Researcher: The target is a DUF3788 domain-containing protein, with this sequence: MYTSTVERFMDKNVIPTSLEIGDFLGKEAYNRLSKLETFLHDSYDLIRELKFPFGNNYGWGYKYSHKNKLLCYVFFERGSFTVTITIGKNELKKLYKELDKMIPKTKKLWENRYPCGDGGWIHYRVENDNELMDVQKLVCIKKKPKQR

The starting binder is this nanobody: QVQLQESGGGLVQPGSSLRLSCAASGFTFNLFAMHWVRQAPGKGPEWVSIIRPFGGITNYATSVKGRFSISRDNPSKTLYLQMNSLRPEDSAVYYCARRNPDGLYSPDLWEQFYRGQGTQVTVSS

A model of the two together, with the target as the first chain:
Amino acid sequence: MYTSTVERFMDKNVIPTSLEIGDFLGKEAYNRLSKLETFLHDSYDLIRELKFPFGNNYGWGYKYSHKNKLLCYVFFERGSFTVTITIGKNELKKLYKELDKMIPKTKKLWENRYPCGDGGWIHYRVENDNELMDVQKLVCIKKKPKQR
Amino acid sequence: QVQLQESGGGLVQPGSSLRLSCAASGFTFNLFAMHWVRQAPGKGPEWVSIIRPFGGITNYATSVKGRFSISRDNPSKTLYLQMNSLRPEDSAVYYCARRNPDGLYSPDLWEQFYRGQGTQVTVSS
């Protein structure tokens, strides 16, 4: 079970507006989320949905999909966001080929993942652009960017 | 702050090659796919090519595929377009471009991108 150490939108009956999400994230995290979305838009046939997934423990976030295939979730936090992504058995060879090139935080999050079979779930609280770069790599490992 | 400055255009004969460059600043270059977009006189903008920030993942418009090659050098924050076997229909102002998050869903291609001032390529006998 994952439990965030920072404040999130935790009331499933109160849907946050785009303005409320932006104010909650703050300028730096909002701009960083915009960078992630720009990358996803350039790389995939992107669908974004506002969701309250996985019961009551995660809060409101964006679900990002390539058509109907899950890429990741982004959960809104005060001053930041967490990217939640699963890496499965079929992606492990690609992951381990690239993992040694990733920053120490990324390696530690993979080591401490919530296990699911041979793979697992990573909950990546993104606080700078170097971390965002590794998150983008993880999404590409999960799903190869589209050809056009 | 996004600043893009294109260079390397010129007047050349059909069949010639040119290499365009773009100096980027004001953003973390390595996080973004980079694009080339061109516009001929009296025509709308035409997307030319994309290179994604890692993995060398590229694509091209059908009209230039096999003749043009996009590349980037992340340490120097520089984007390139190698244009071979140039044709008169390649004549245009060529723009280095980065996706504008505020214009993702605009039907206007120029609202979708930050761009520089452009560099003129003229292919004429």

Modeller: All structures and binding effects here come from computation rather than measurement.

Researcher: With each chain numbered sequentially, the first trial gives the binder phenylalanine in place of Pro53 and aspartate in place of Asn59. Pro53 touches target Phe39, and Asn59 touches target Gln147 and Arg148. Is predicted binding better?

Modeller: No, predicted binding is about the same, so the starting design remains the reference, the best so far. Phe53 additionally reaches target Met133, Gln136 and Lys137, and Asp59 hydrogen-bonds to the target's Arg148 backbone. Packing lost elsewhere may offset these gains.

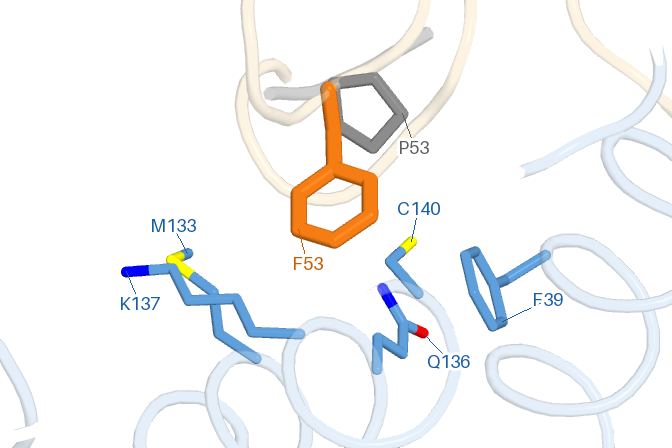
Phenylalanine (orange) in place of binder Pro53 (gray), with target Phe39, Met133, Gln136 and Lys137 (blue). Only one of the repeated predictions is pictured each time, with dashes for its possible hydrogen bonds; the discussion ignores those that don't recur across predictions.

Researcher: Binder Arg52 hydrogen-bonds to the backbone of target Asp42 and Lys146. What follows from lysine in place of Arg52, with methionine in place of Asn59 beside target Gln147 and Arg148?

Modeller: Predicted binding becomes far weaker. Met59 keeps the same neighbours, but Lys52 only rests against target Ser43. Lysine probably cannot bridge the two backbone sites as arginine's broad guanidinium group does.

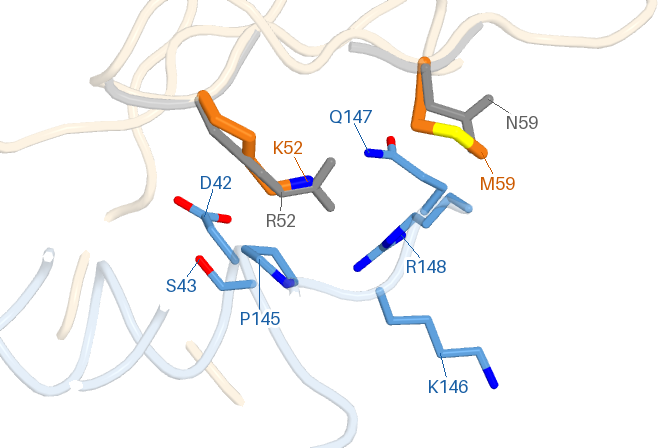
Lysine in place of binder Arg52 and methionine in place of Asn59, with target Asp42, Ser43 and Lys146.

Researcher: Binder Leu31 lies against target Asp129, Leu132 and Met133, its backbone bonding to Gln136. Does phenylalanine in place of Leu31, with isoleucine in place of Pro53 at target Phe39, strengthen predicted binding?

Modeller: No, modelled binding gets weaker. Ile53 still meets Phe39, while Phe31 adds target Lys35 but loses the Gln136 bond. Binder Thr28 and Asn30 also lose their contacts, suggesting that the bulkier ring displaces their loop, CDR1.

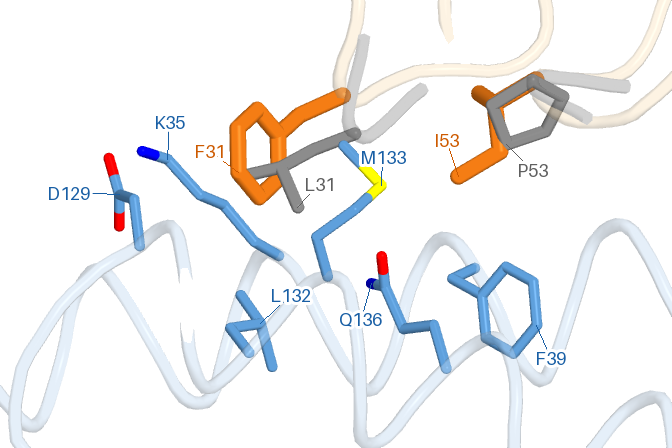
Phenylalanine in place of binder Leu31 and isoleucine in place of Pro53, with target Lys35, Phe39 and Met133.

Researcher: Binder Thr28 hydrogen-bonds to target Asp129, and binder Ile57 rests on target Pro145. Is binding expected to survive leucine in place of Thr28 and valine in place of Ile57?

Modeller: Yes, it is predicted to stay about level, and the reference stands. Leu28 trades the hydrogen bond for contact with target Met133, while the shorter Val57 only grazes Pro145. Neither original interaction seems essential.

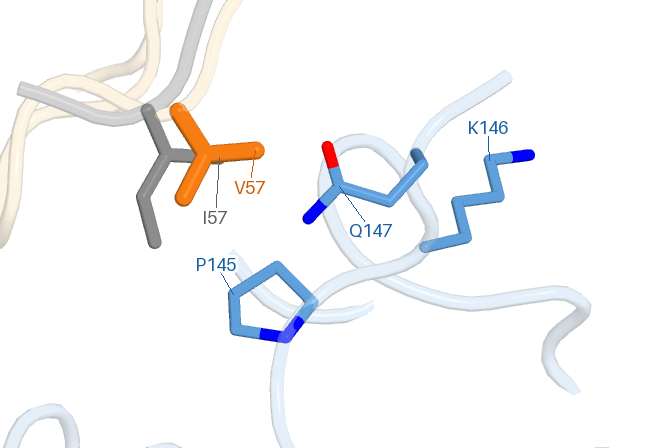
Valine in place of binder Ile57, with target Pro145, Lys146 and Gln147.

Researcher: Binder Arg99 forms a salt bridge with target Asp42 and touches Thr38 and His41. Is modelled binding better with lysine in place of Arg99, plus arginine in place of Asn59 beside target Gln147 and Arg148?

Modeller: No, it is predicted to be worse. Lys99 keeps the salt bridge but loses the packing, and Arg59 brings positive charge near target Lys146 and Arg148. Both lost packing and repulsion could contribute.

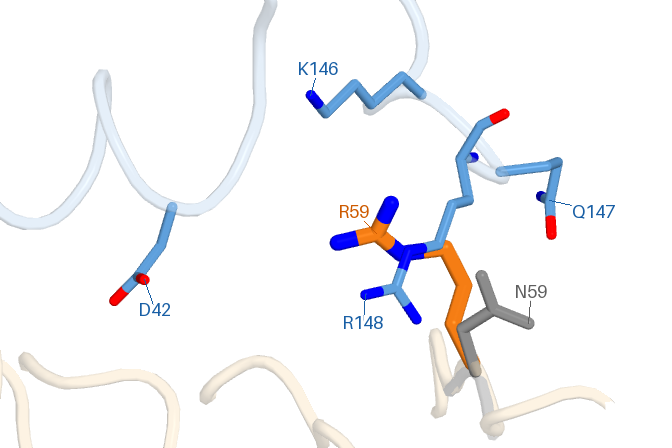
Arginine in place of binder Asn59, with target Lys146, Gln147 and Arg148.

Researcher: What happens with asparagine in place of Arg52 and tyrosine in place of Arg99, the binder arginines that hold target Asp42 by backbone and side chain?

Modeller: Computed binding becomes far weaker, and no reliable bound arrangement emerges. Neither replacement is positively charged, which plausibly matters near an aspartate.

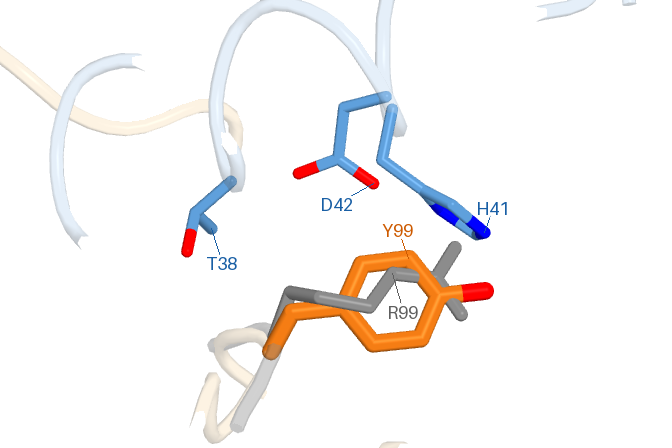
Tyrosine in place of binder Arg99, laid onto the reference pose, with target Thr38, His41 and Asp42.

Researcher: Binder Ala33 touches target Asp42, while binder Phe54 meets target Phe39, Gln136, Lys137 and Cys140. Do arginine in place of Ala33 and aspartate in place of Phe54 strengthen computed binding?

Modeller: No, predicted binding gets much weaker, and the binder's placement is uncertain. Arginine may be too large for alanine's space, and burying aspartate against a partly hydrophobic patch is probably costly.

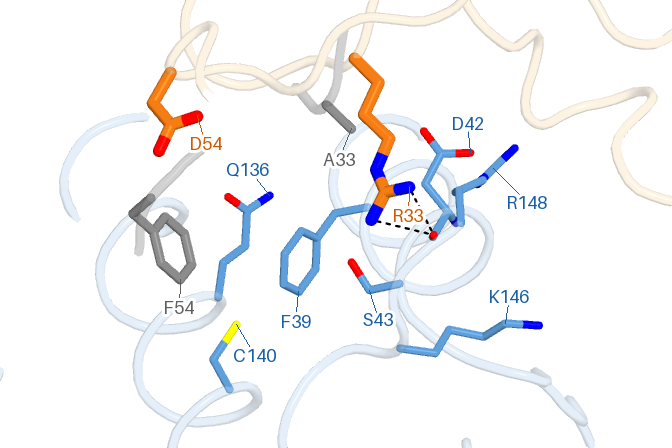
Arginine in place of binder Ala33 and aspartate in place of Phe54, with target Phe39, Asp42 and Cys140.

Researcher: Does modelled binding stay intact with tyrosine in place of Arg52, which bridges target Asp42 and Lys146, and proline in place of Ile57, which touches target Pro145?

Modeller: No, it weakens in the prediction. Yet Tyr52 keeps both backbone hydrogen bonds, and Pro57 touches target Pro145 and Gln147, so these contacts don't explain the loss. Arginine's charge may matter, or proline may strain the loop.

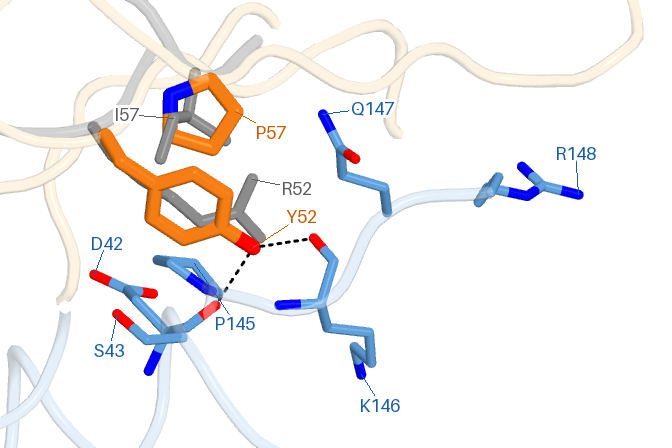
Tyrosine in place of binder Arg52 and proline in place of Ile57, with target Asp42, Pro145 and Lys146.

Researcher: Is predicted binding better with phenylalanine in place of Arg52 and asparagine in place of Arg99, again replacing two partners of target Asp42?

Modeller: No, it is computed to be far worse, with no trustworthy pose to inspect. A likely reason is that phenylalanine's ring cannot donate the hydrogen bonds and asparagine cannot form the salt bridge.

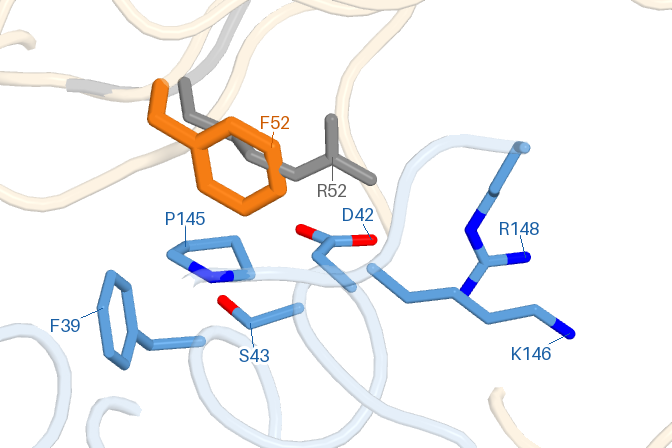
Phenylalanine in place of binder Arg52, with target Asp42, Ser43 and Lys146.

Researcher: Binder Asn30 touches target Met133. What is the consequence of aspartate in place of Asn30, with glycine in place of Arg52, the link to target Asp42 and Lys146?

Modeller: Binding is expected to become far weaker. Asp30 only brushes Met133, and Gly52 makes no lasting contact. Losing arginine's bonds probably hurts, though the new negative charge may contribute.

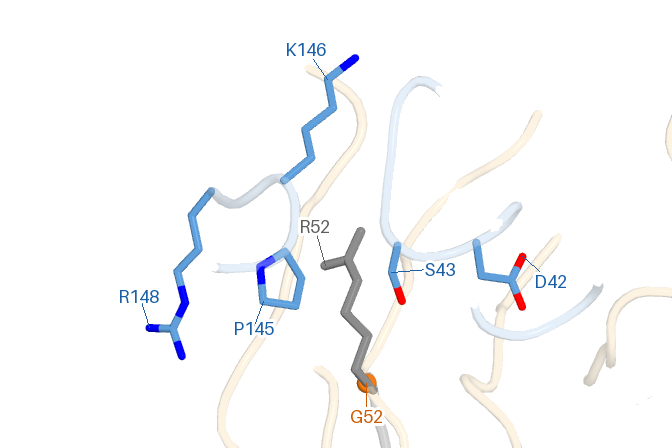
Glycine in place of binder Arg52, with target Asp42, Pro145 and Lys146.

Researcher: Binder Pro101 touches target Ser34, and binder Arg99 meets target Thr38, His41 and Asp42. Do asparagine in place of Arg99 and leucine in place of Pro101 strengthen modelled binding?

Modeller: No, predicted binding falls sharply, leaving the pose unresolved. Binder Arg52 apparently cannot compensate for a missing salt bridge, although removing proline might also loosen the CDR3 loop.

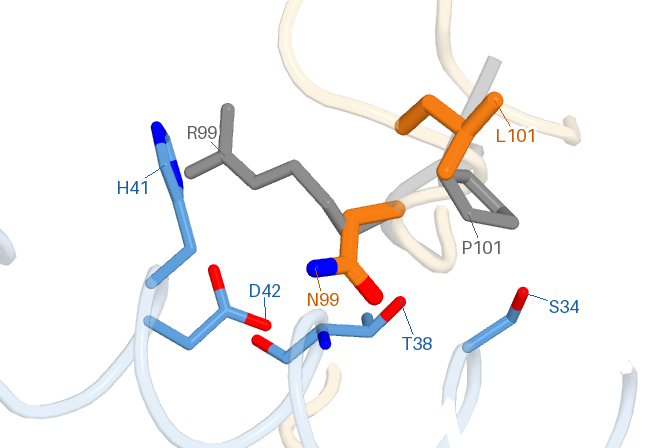
Asparagine in place of binder Arg99 and leucine in place of Pro101, laid onto the reference pose, with target Ser34 and Asp42.

Researcher: Binder Gly55 has no consistent target contact, while Ile57 sits on target Pro145. Is binding expected to survive phenylalanine in place of Gly55 and asparagine in place of Ile57?

Modeller: Yes, and it is predicted to improve, so both mutations enter the reference. Asn57 keeps the Pro145 contact, and Phe55 packs against target Glu98, Lys137, Cys140 and Ile141. Covering that partly hydrophobic helical surface probably helps, though neither mutation is tested alone.

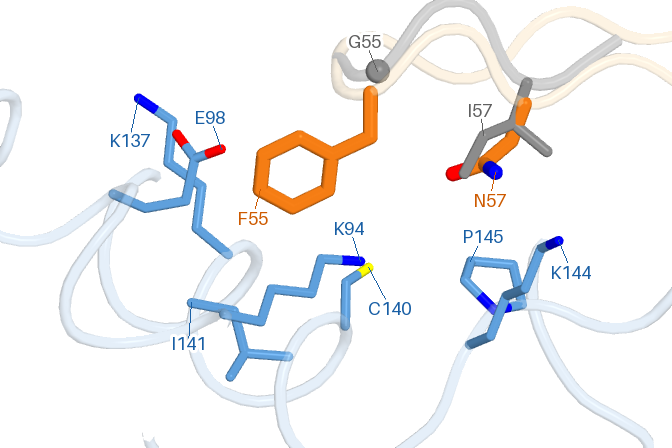
Phenylalanine in place of binder Gly55 and asparagine in place of Ile57, with target Glu98, Cys140, Ile141 and Pro145.

Researcher: Is predicted binding better when this reference has valine in place of Phe54 and arginine in place of Asp102? Phe54 touches target Phe39, Gln136, Lys137 and Cys140, while Asp102 has no regular target partner.

Modeller: Yes, modelled binding is better, and both mutations carry forward. Val54 gives up Phe39 but keeps the rest, and binder Phe55 now also reaches target Lys94. A smaller neighbour may let that ring settle. Arg102 makes no stable contact, but its charge could act at a distance.

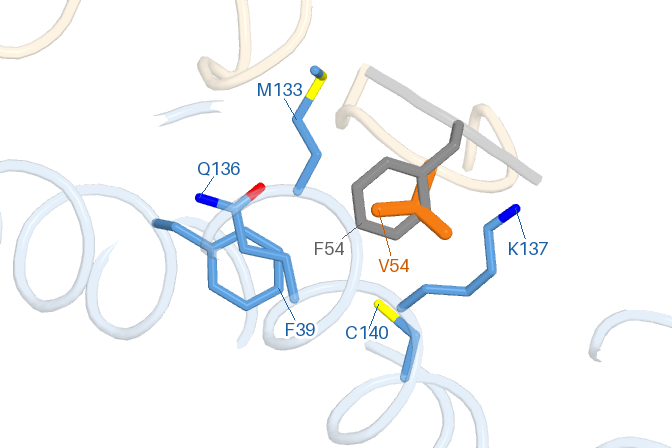
Valine in place of binder Phe54, with target Phe39, Gln136, Lys137 and Cys140.

Researcher: Binder Asn59 now bonds to the target's Gln147 backbone, and Pro101 only skims target Ser34 and Thr38. What do aspartate in place of Asn59 and isoleucine in place of Pro101 do?

Modeller: Predicted binding is essentially unchanged, so the reference stays. Asp59 bonds to the target's Arg148 backbone instead, and Ile101 remains peripheral. One hydrogen bond seems to substitute for another.

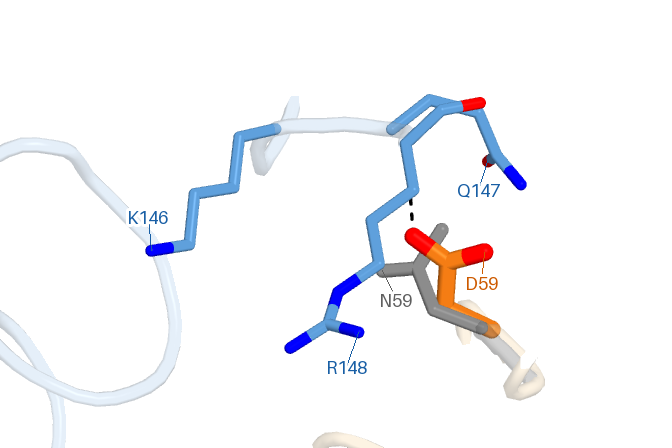
Aspartate in place of binder Asn59, with target Lys146, Gln147 and Arg148.

Researcher: Binder Arg52 now touches target Ser43 and Pro145 besides making its two bonds. Does glycine in place of Arg52, with isoleucine in place of Asn57, also at Pro145, strengthen predicted binding?

Modeller: No, computed binding gets weaker. Ile57 touches target Pro145 and Gln147, but Gly52 has no steady partner, and binder Asn59 loses its hydrogen bond. The arginine appears to matter even with Phe55 present.

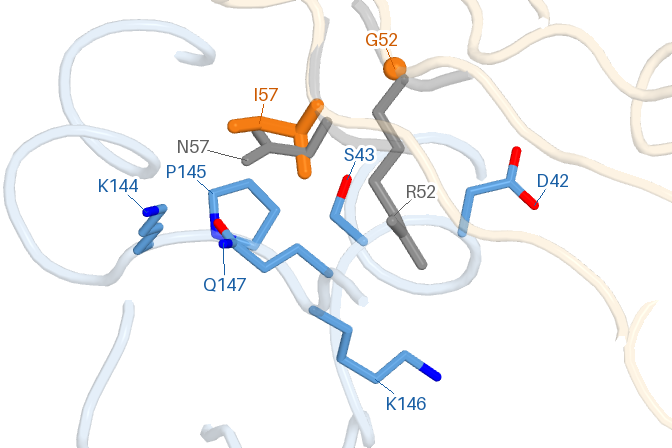
Isoleucine in place of binder Asn57 and glycine in place of Arg52, with target Asp42, Pro145 and Gln147.

Researcher: Does computed binding remain intact with glycine in place of Ala33, against target Asp42, and phenylalanine in place of Val54, against target Gln136, Lys137 and Cys140?

Modeller: No, it is predicted to weaken. Gly33 hardly reaches Asp42. Phe54 regains target Phe39, while binder Phe55 loses target Lys94. That fits the idea of adjacent rings competing, but alanine's missing methyl could also be responsible.

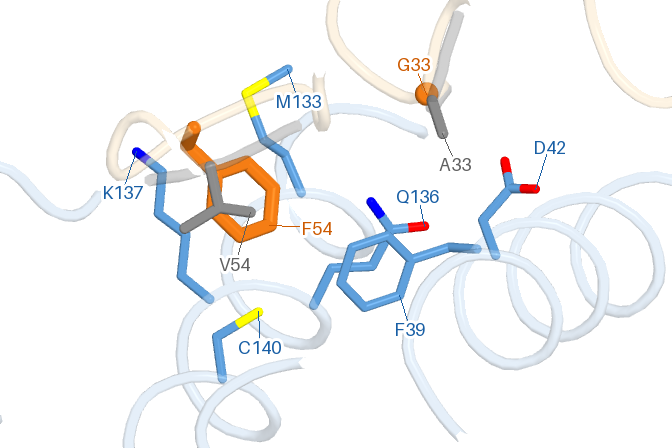
Phenylalanine in place of binder Val54 and glycine in place of Ala33, with target Phe39, Asp42 and Cys140.

Researcher: Is modelled binding better with histidine in place of Ala33, beside target Asp42, and tyrosine in place of Asn59, beside target Gln147 and Arg148?

Modeller: No, it is predicted to be far worse, although His33 hydrogen-bonds to target Ser43 and Tyr59 to target Gln147. Binder Arg52 loses its Ser43 contact, and binder Asn57 leaves target Pro145. Crowding is plausible, but the contacts don't fully explain so large a drop.

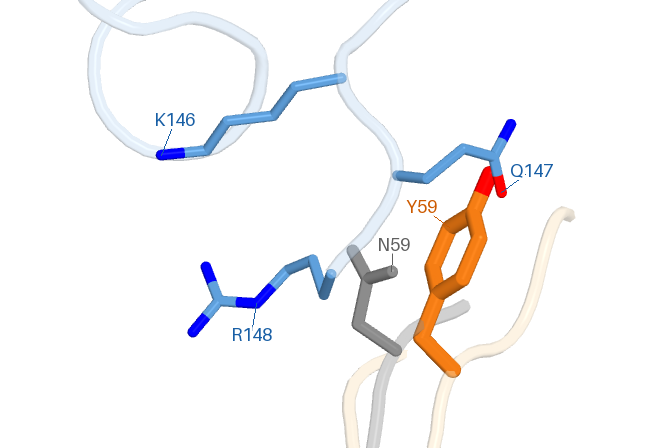
Tyrosine in place of binder Asn59, with target Lys146, Gln147 and Arg148.

Researcher: Which variant ranks highest overall?

Modeller: The one carrying Val54, Phe55, Asn57 and Arg102, which has a confidently modelled interface and far better predicted binding than the start. Its sequence is: QVQLQESGGGLVQPGSSLRLSCAASGFTFNLFAMHWVRQAPGKGPEWVSIIRPVFGNTNYATSVKGRFSISRDNPSKTLYLQMNSLRPEDSAVYYCARRNPRGLYSPDLWEQFYRGQGTQVTVSS

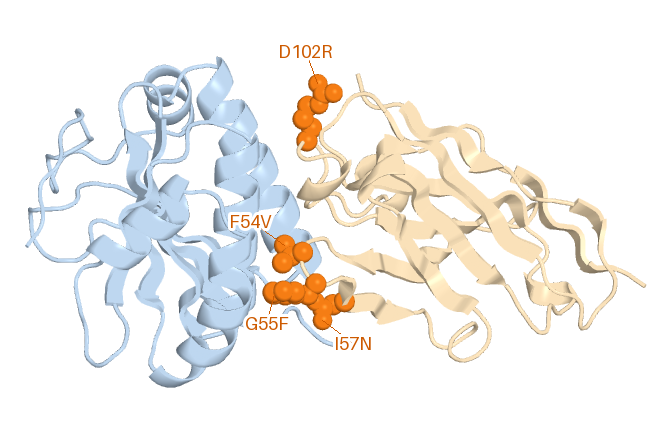
The whole final complex, with the target pale blue, the binder pale orange and side chains that differ from the start as orange spheres.

Researcher: What does this target want from a binder?

Modeller: Mutations come in pairs here, so single-position preferences are inferences. The predictions favor binder arginines at 52 and 99, one bridging the backbone of target Asp42 and Lys146, the other pairing with Asp42's charge. Nearby, they favor a small alanine at binder position 33. They also favor phenylalanine at 55, over target Lys137, Cys140 and Ile141, with a compact valine at 54, and leucine at 31 against target Leu132 and Met133.

Binder positions 28, 53, 57, 59 and 101 tolerate some substitutions. For predicted binding, avoid replacing either key arginine, adding bulk at 31 or 33, trimming 33 to glycine, placing negative charge at 54, or placing positive charge at 59 beside the target's basic tail.